# A minibinder for a ParD family antitoxin

The surface covered by this binder ran along a helical stretch of the target, across a short loop and onto a pair of strands, mixing exposed hydrophobic side chains with charged ones. The target was a TA system antitoxin ParD family protein from Nitriliruptor, possibly a single domain of it, and the binder was a helical miniprotein of 86 residues.

Target sequence: MGSAAATPTRVNKDVYAAAKAAASLTGRTVAEQLSHWAKVGSEVEAIALLELRQRRRTAQELLAGRDYDRLPADEQALVRTAWDEEMDAALASTDIAADKRAAGQPVITLDEDGNVVRHLPDGTIEQL

Starting binder: SREVKEAVEKLRGEIFSIIEKFSDDPEEAEEIRKKVEKILQLKAEENATNSDIKALYDIVSNNFKKSSKVRIVSDLILEFLKILKQ

This is the structural model for those sequences.
Amino acid sequence: MGSAAATPTRVNKDVYAAAKAAASLTGRTVAEQLSHWAKVGSEVEAIALLELRQRRRTAQELLAGRDYDRLPADEQALVRTAWDEEMDAALASTDIAADKRAAGQPVITLDEDGNVVRHLPDGTIEQL
Amino acid sequence: SREVKEAVEKLRGEIFSIIEKFSDDPEEAEEIRKKVEKILQLKAEENATNSDIKALYDIVSNNFKKSSKVRIVSDLILEFLKILKQ
């Protein structure tokens, strides 16, 4: 039953949702759709790296002073991917919840259903 | 603090402007607006976690990726993170 070639991995939930919608339209499974996008993306990046540079680019470097609204769609996608990575890196340099827990403060956040909850230092969770 | 509240109001203005101008489904726009408002209230009280901030960024970047205003919101969120690190 299982394919010998498959390797499990975690995928960003927004990417997964987009792949699910696309897979429905294209007649693919979600896994096939993700693999398809990964192959296309790797080919596009290989071409861009051969033409421009051999290293990862920041969003600013990809823009090169150009207007985002006037970029071709594939270049816009590269810029947005770089923005996402820069945001993730900025968030990874800080852990607000851990800082609050270390200070003995409750952590207030949204749960998976969008409800506001308070995590008390003793581990109790209150719905607000 | 006043710096946090001012940053939140800037974010609110830009995000709601984007929703109003670029949404083409009123029911979806209203759901997005409600989620954004909940997160902004958490930020105004200096309570938002990294996951709440990421969710705000994802809402804007995924729903309005054709708009250059995504860059403006992204920059405002990054400035907000700098204020929190002070």
């Amino acid at each position: 039953m299982g394919s010998a070639a498959a390797t499990p991995t975690r995928v960003n939930k927004d990417v997964y949702a987009a792949a699910k919608a696309a897979a429905s339209l294209t007649g693919r499974t979600v896994a096939e759709q993700l693999s398809h996008w990964a192959k296309v993306g790797s080919e596009v990046e290989a071409i861009a790296l051969l033409e421009l540079r051999q290293r990862r680019r920041t969003a600013q470097e990809l823009l090169a002073g150009r207007d985002y609204d006037r970029l071709p769609a594939d270049e816009q996608a590269l810029v947005r991917t770089a923005w996402d990575e820069e945001m993730d890196a900025a968030l990874a340099s800080t852990d607000i919840a851990a800082d609050k827990r270390a200070a003995g403060q409750p952590v207030i956040t949204l749960d998976e259903d969008g409800n506001v909850v308070r995590h008390l230092p003793d581990g109790t969770i209150e719905q607000l | 603090s006043r710096e946090v509240k001012e940053a939140v109001e800037k974010l609110r203005g830009e995000i709601f402007s984007i929703i109003e101008k670029f949404s083409d489904d009123p029911e979806e726009a209203e759901e997005i607006r409600k989620k954004v408002e909940k997160i902004l209230q958490l930020k105004a009280e200096e309570n938002a976690t990294n996951s709440d901030i990421k969710a705000l960024y994802d809402i804007v970047s995924n729903n309005f990726k054709k708009s250059s205003k995504v860059r403006i919101v992204s920059d405002l969120i990054l400035e907000f993170l700098k204020i929190l690190k002070q």

All structures and binding effects described here were computed, not measured. Every edit was made in the binder, and each variant was compared with the parent, meaning the best design up to that point.

## Around the loop before binder helix 4

Introducing K65P was predicted to raise binding greatly. The loop lysine had rested against target R80, bringing like charges together. Proline kept that contact and the backbone hydrogen bond to target Y68 without the charge. Less repulsion or a stiffer loop may have helped in this setting, and the variant became the parent.

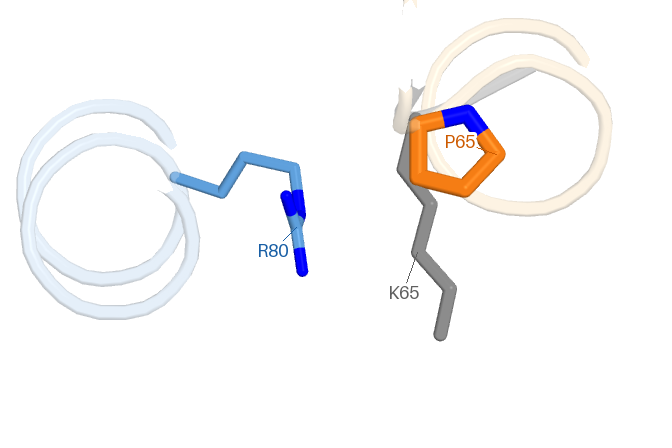
K65P beside target R80, with the old side chain in gray, the new one in orange and target residues in blue. Throughout, dashed lines are the polar contacts of just the one model drawn; some don't hold up in repeat predictions, and the text doesn't count them.

In this model, Y57L+S68L+R71E appeared to leave the binder far worse at binding, and the complex could not be placed reliably. In the parent, Y57 had hydrogen-bonded to target D84, S68 to target D69, and R71 had formed a salt bridge with target E86. Leucine side chains cannot make such bonds and glutamate could repel E86, but the individual effects were not separable.

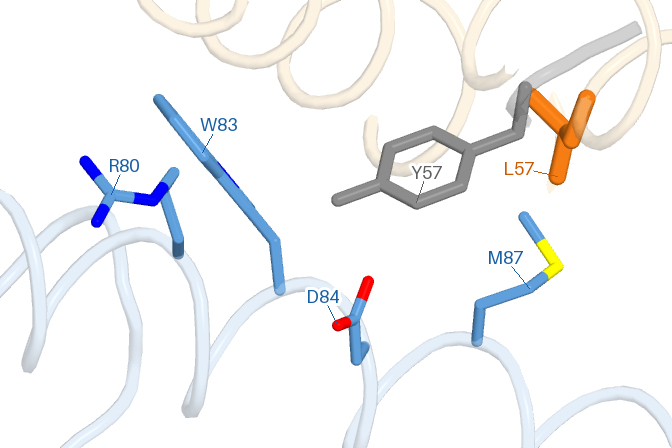
Y57L with target R80, W83, D84 and M87.

I'd call E6K+N50T+R71Q a clear loser for predicted binding: it fared far worse and also gave no trustworthy arrangement. Binder E6 had lain outside the interface, whereas N50 had hydrogen-bonded to the backbone of target L91, T94 and I96. Threonine probably could not reproduce that network, and glutamine lacked the charge of R71.

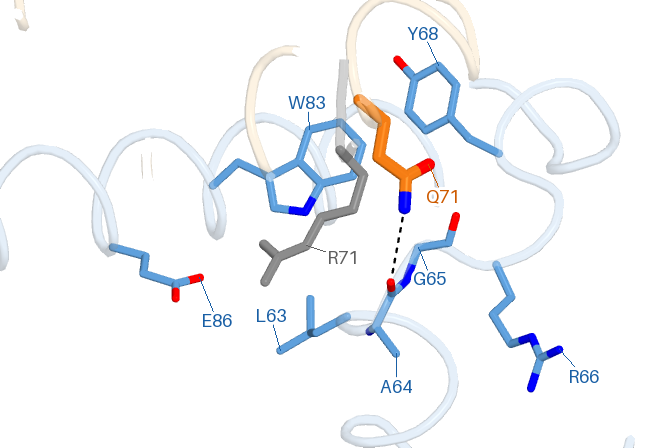
R71Q near target A64, Y68, W83 and E86.

Here K66G lowered predicted binding. Lysine and glycine alike only grazed target Y68, D69 and Q76, so the contacts did not explain the loss.

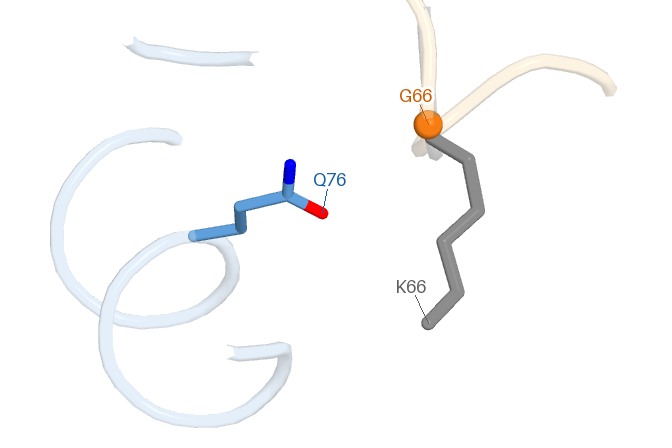
K66G near target Q76.

Introducing K43M+K66G+S68G was predicted to improve binding. Binder position 43 stayed out of contact, while G68 gave up serine's contact with target Y68 and its side-chain bond to D69, keeping the backbone bond. The glycines may have let the loop settle differently. Since K66G alone had hurt, the gain presumably depended on its companions, and all three edits entered the parent.

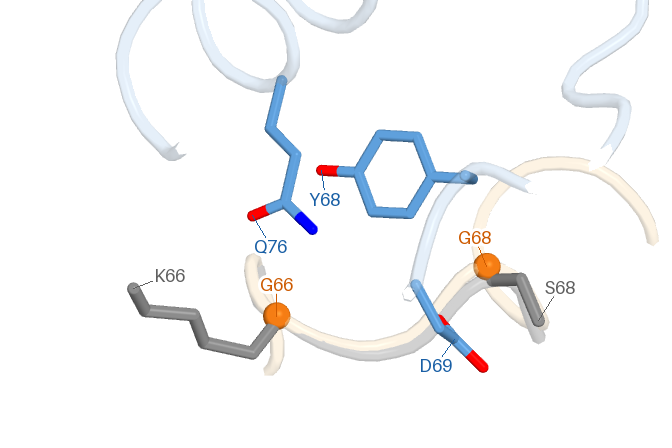
S68G and K66G with target Y68, D69 and Q76.

In this model, S61N+P65S+I77M seemed to make the binder no better or worse at binding. Position 61 remained marginal, S65 kept the backbone bond to target Y68 but lost R80, and M77 loosened the hold on target M87. New bonds from binder Y57 and R71 to the target backbone may have compensated. With no gain, the parent was retained.

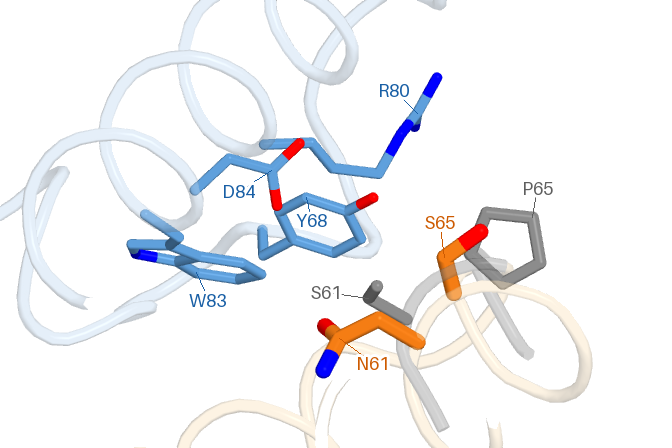
P65S and S61N with target Y68, R80, W83 and D84.

## The target's strands and neighboring helices

I'd call K38N+E46D+T49N a loser for predicted binding. Binder K38 had lain against target L110 and reached the backbone of G114, and the shorter asparagine did neither. N49 lost threonine's hydrogen bond to target T109, while D46 preserved a backbone bond to target K100. The weakened grip on the strands was the likely cause.

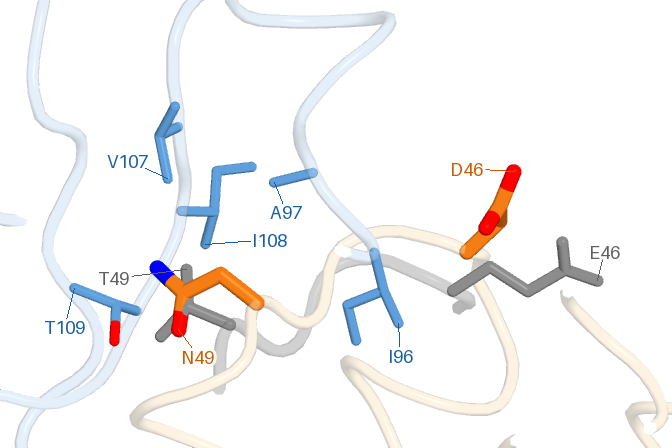
T49N and E46D near target I96, A97, V107, I108 and T109.

Here K38L+N47I+L81F sharply lowered predicted binding. Binder L38 merely brushed target V116, and I47 lost both the hydrogen bond to target K100 and the contact with I108. F81 kept target L91 but not A90. Binder L42 and T49 also lost strand contacts, suggesting that greasier side chains could not replace well-placed polar ones.

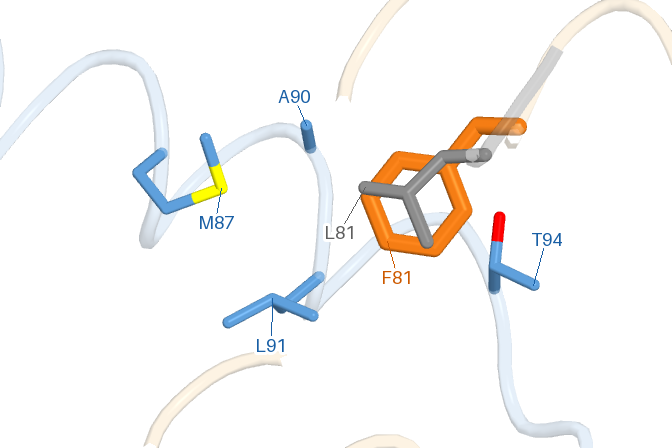
L81F with target M87, A90, L91 and T94.

Introducing K38T+D52T+G68T was predicted to weaken binding. Binder D52 had hydrogen-bonded to target T109 and the backbone of L110; threonine still touched T109 but made neither bond. T38 lost the bond to target G114. A side-chain bond from T68 to target D69 and a few new contacts elsewhere apparently did not make up the difference.

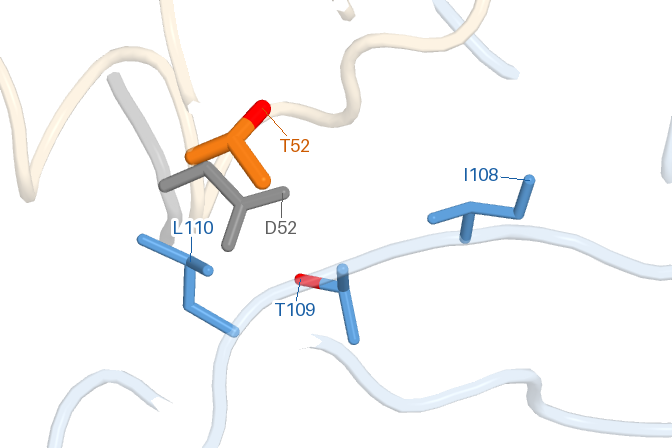
D52T with target I108, T109 and L110.

In this model, P65K+R71K+L78E left the binder about as good at binding as the parent. K71 preserved the contact with target W83 and the salt bridge to E86, while E78 traded target M87 for A90 and brought its charge near E86. Lysine returned to position 65 with no net penalty, so proline's earlier advantage may have depended on the surrounding sequence.

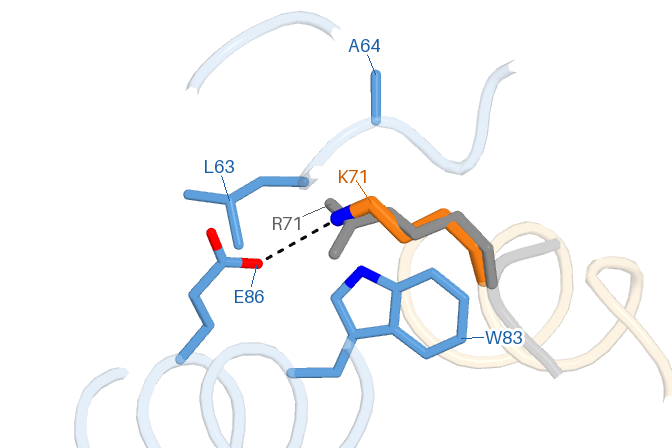
R71K with target L63, A64, W83 and E86.

## The loop after target L91 and its flanks

I'd call N50W a heavy loser for predicted binding. Tryptophan still touched target L91 but lost asparagine's hydrogen bonds to the backbone of L91, T94 and I96. Binder K38 and L42 lost strand contacts too. This single edit suggested that the site needed a compact amide, able both to donate and to accept hydrogen bonds.

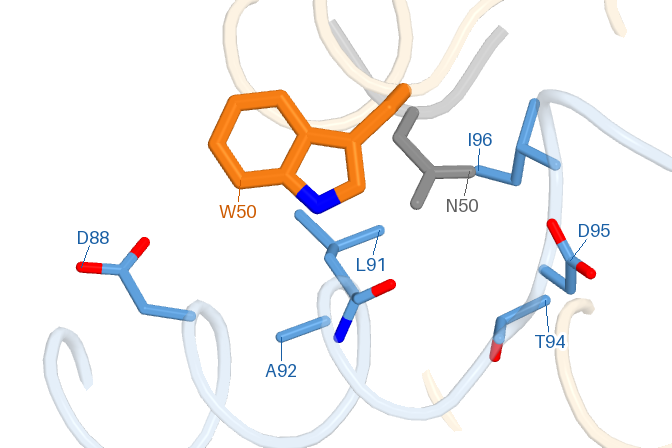
N50W with target L91, T94, D95 and I96.

Here L42K+N50E+D75E greatly reduced predicted binding. Binder L42 had covered target I108, T109 and L110, and lysine abandoned that patch. E50 kept only the bond to target I96 and placed a negative charge near D95, while position 75 remained out of contact. Binder K38 and I39 also let go of target L110, so both interface edits were plausible culprits.

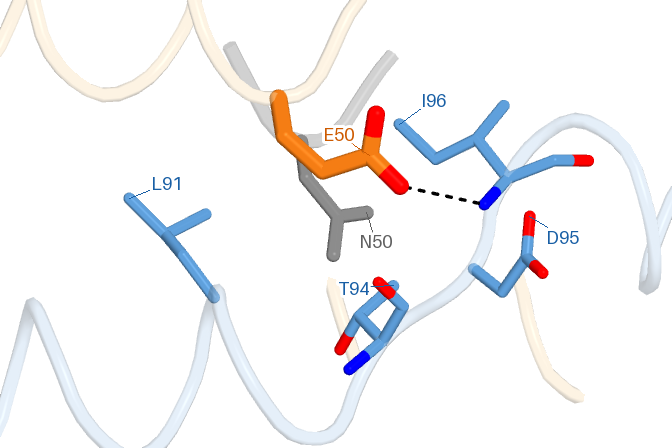
N50E with target L91, T94, D95 and I96.

Introducing A48N+D52E+R71F was predicted to leave binding intact. Unlike threonine, glutamate at binder position 52 retained the bonds to target T109 and L110, which pointed to the carboxylate as the useful feature. F71 lost the salt bridge but still lay against target W83, and position 48 stayed peripheral. The edits were not carried forward.

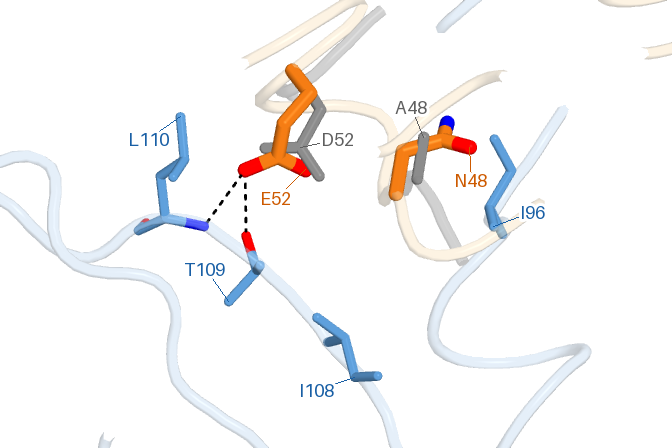
D52E and A48N with target I96, I108, T109 and L110.

In this model, K38Q+I53M+R71K appeared to make little difference to binding. Glutamine, unlike the shorter residues tried at binder position 38, kept both target L110 and the bond to G114, so reach and a hydrogen-bond donor seemed to matter more than charge. M53 touched target L91 only lightly, and K71 again paired with target E86.

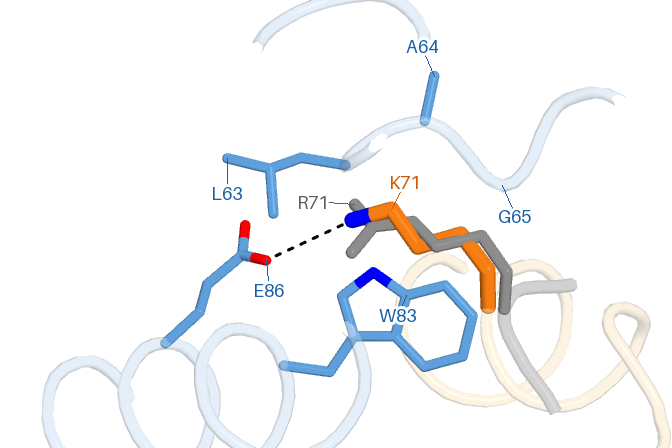
R71K with target L63, A64, G65, W83 and E86.

I'd call L42V a loser for predicted binding. Valine still met target I108 but no longer T109 or L110. Because the edit stood alone, it indicated that hydrophobic character was not enough, and that leucine's extra length probably served to span the patch.

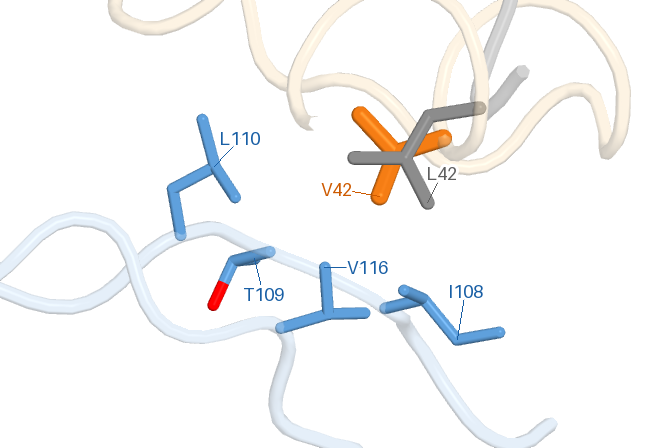
L42V with target I108, T109, L110 and V116.

Here N50S+L78M+L81H lowered predicted binding steeply. Of the backbone bonds made by binder N50, serine kept only that to target T94, and binder T49 and D52 lost their bonds to target T109. M78 and H81 both stayed in contact with the target helix. Position 50 was the likeliest cause, given the result for N50W.

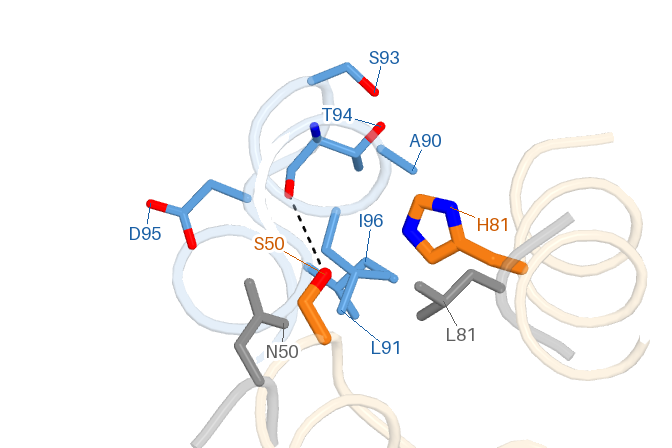
N50S and L81H with target A90, L91, T94 and I96.

## The edges of the interface and beyond

Introducing L42E+A48P+I77M was predicted to lower binding. Binder E42 found a salt bridge with target R118 and kept I108, but lost T109 and L110. Binder K38 and I39 also left target L110, while P48 remained marginal and M77 held target M87. The new ion pair seemed a poor exchange for the hydrophobic cover.

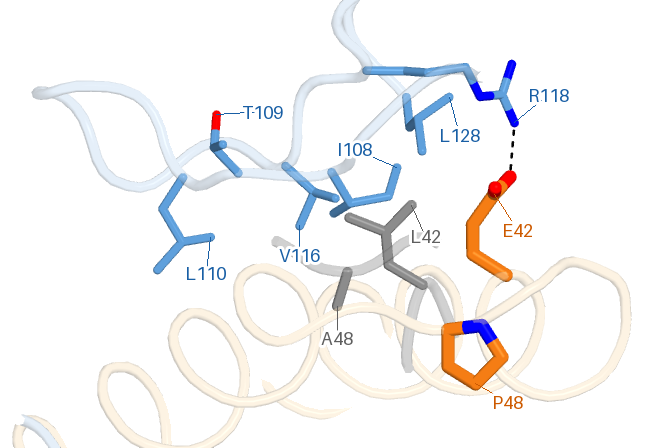
L42E and A48P with target I108, T109, L110 and R118.

In this model, L81I left the binder neither better nor worse at binding. Leucine had nestled against target A90 and L91, whereas isoleucine only skimmed L91 and T94. Binder I53 gained target I96 and binder K85 lost its bond to target S93. This edge evidently tolerated a looser fit, and the parent stayed unchanged.

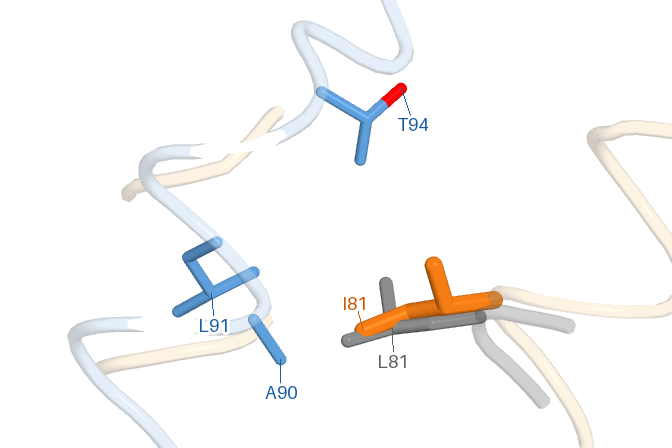
L81I with target A90, L91 and T94.

I'd call G13K+I18L+E28K a winner for predicted binding. None of these positions, in binder helices 1 and 2, touched the target consistently before or after, so contacts offered no explanation. Replacing a helical glycine may have steadied the fold, although no edit was tested separately. All three were kept.

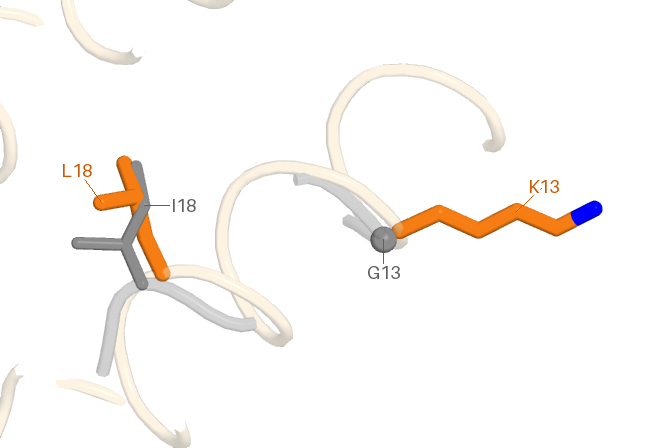
G13K and I18L, with no target residue close enough to be drawn.

## What the target wants from a binder

That variant was the best overall, combining K65P, K43M+K66G+S68G and G13K+I18L+E28K. It was predicted to bind far better than the starting design, with a confidently modelled interface.

Final binder: SREVKEAVEKLRKEIFSLIEKFSDDPEKAEEIRKKVEKILQLMAEENATNSDIKALYDIVSNNFPGSGKVRIVSDLILEFLKILKQ

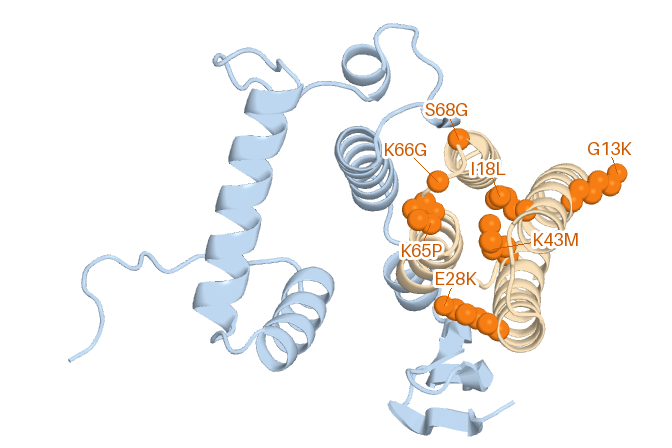
The final complex, with the target in pale blue, the binder in pale orange and side chains that differ from the start as orange spheres.

The predictions favored asparagine at binder position 50, bonding to the backbone of target L91, T94 and I96; every variant that replaced it fared far worse. On the strands, they favored leucine at 42 across target I108, T109 and L110, a long hydrogen-bond donor such as lysine or glutamine at 38, and a carboxylate at 52. Binder N47 and T49 added polar links to target K100 and T109, though neither was tested alone.

Along the target's helices, the favored design kept binder Y57 on target D84 and M87, K54 paired with target D88, and hydrophobic residues against target W83, M87 and L91. Arginine, lysine or phenylalanine could serve at binder position 71, and isoleucine at 81. Proline at 65 helped in the starting sequence, while glycines at 66 and 68 helped only as part of a combination with M43.

The predictions argued against replacing N50, shortening or charging L42, and stripping away the polar groups that reached the strands. The gains came from keeping those anchors while changing the region around the loop before helix 4 and positions away from the interface.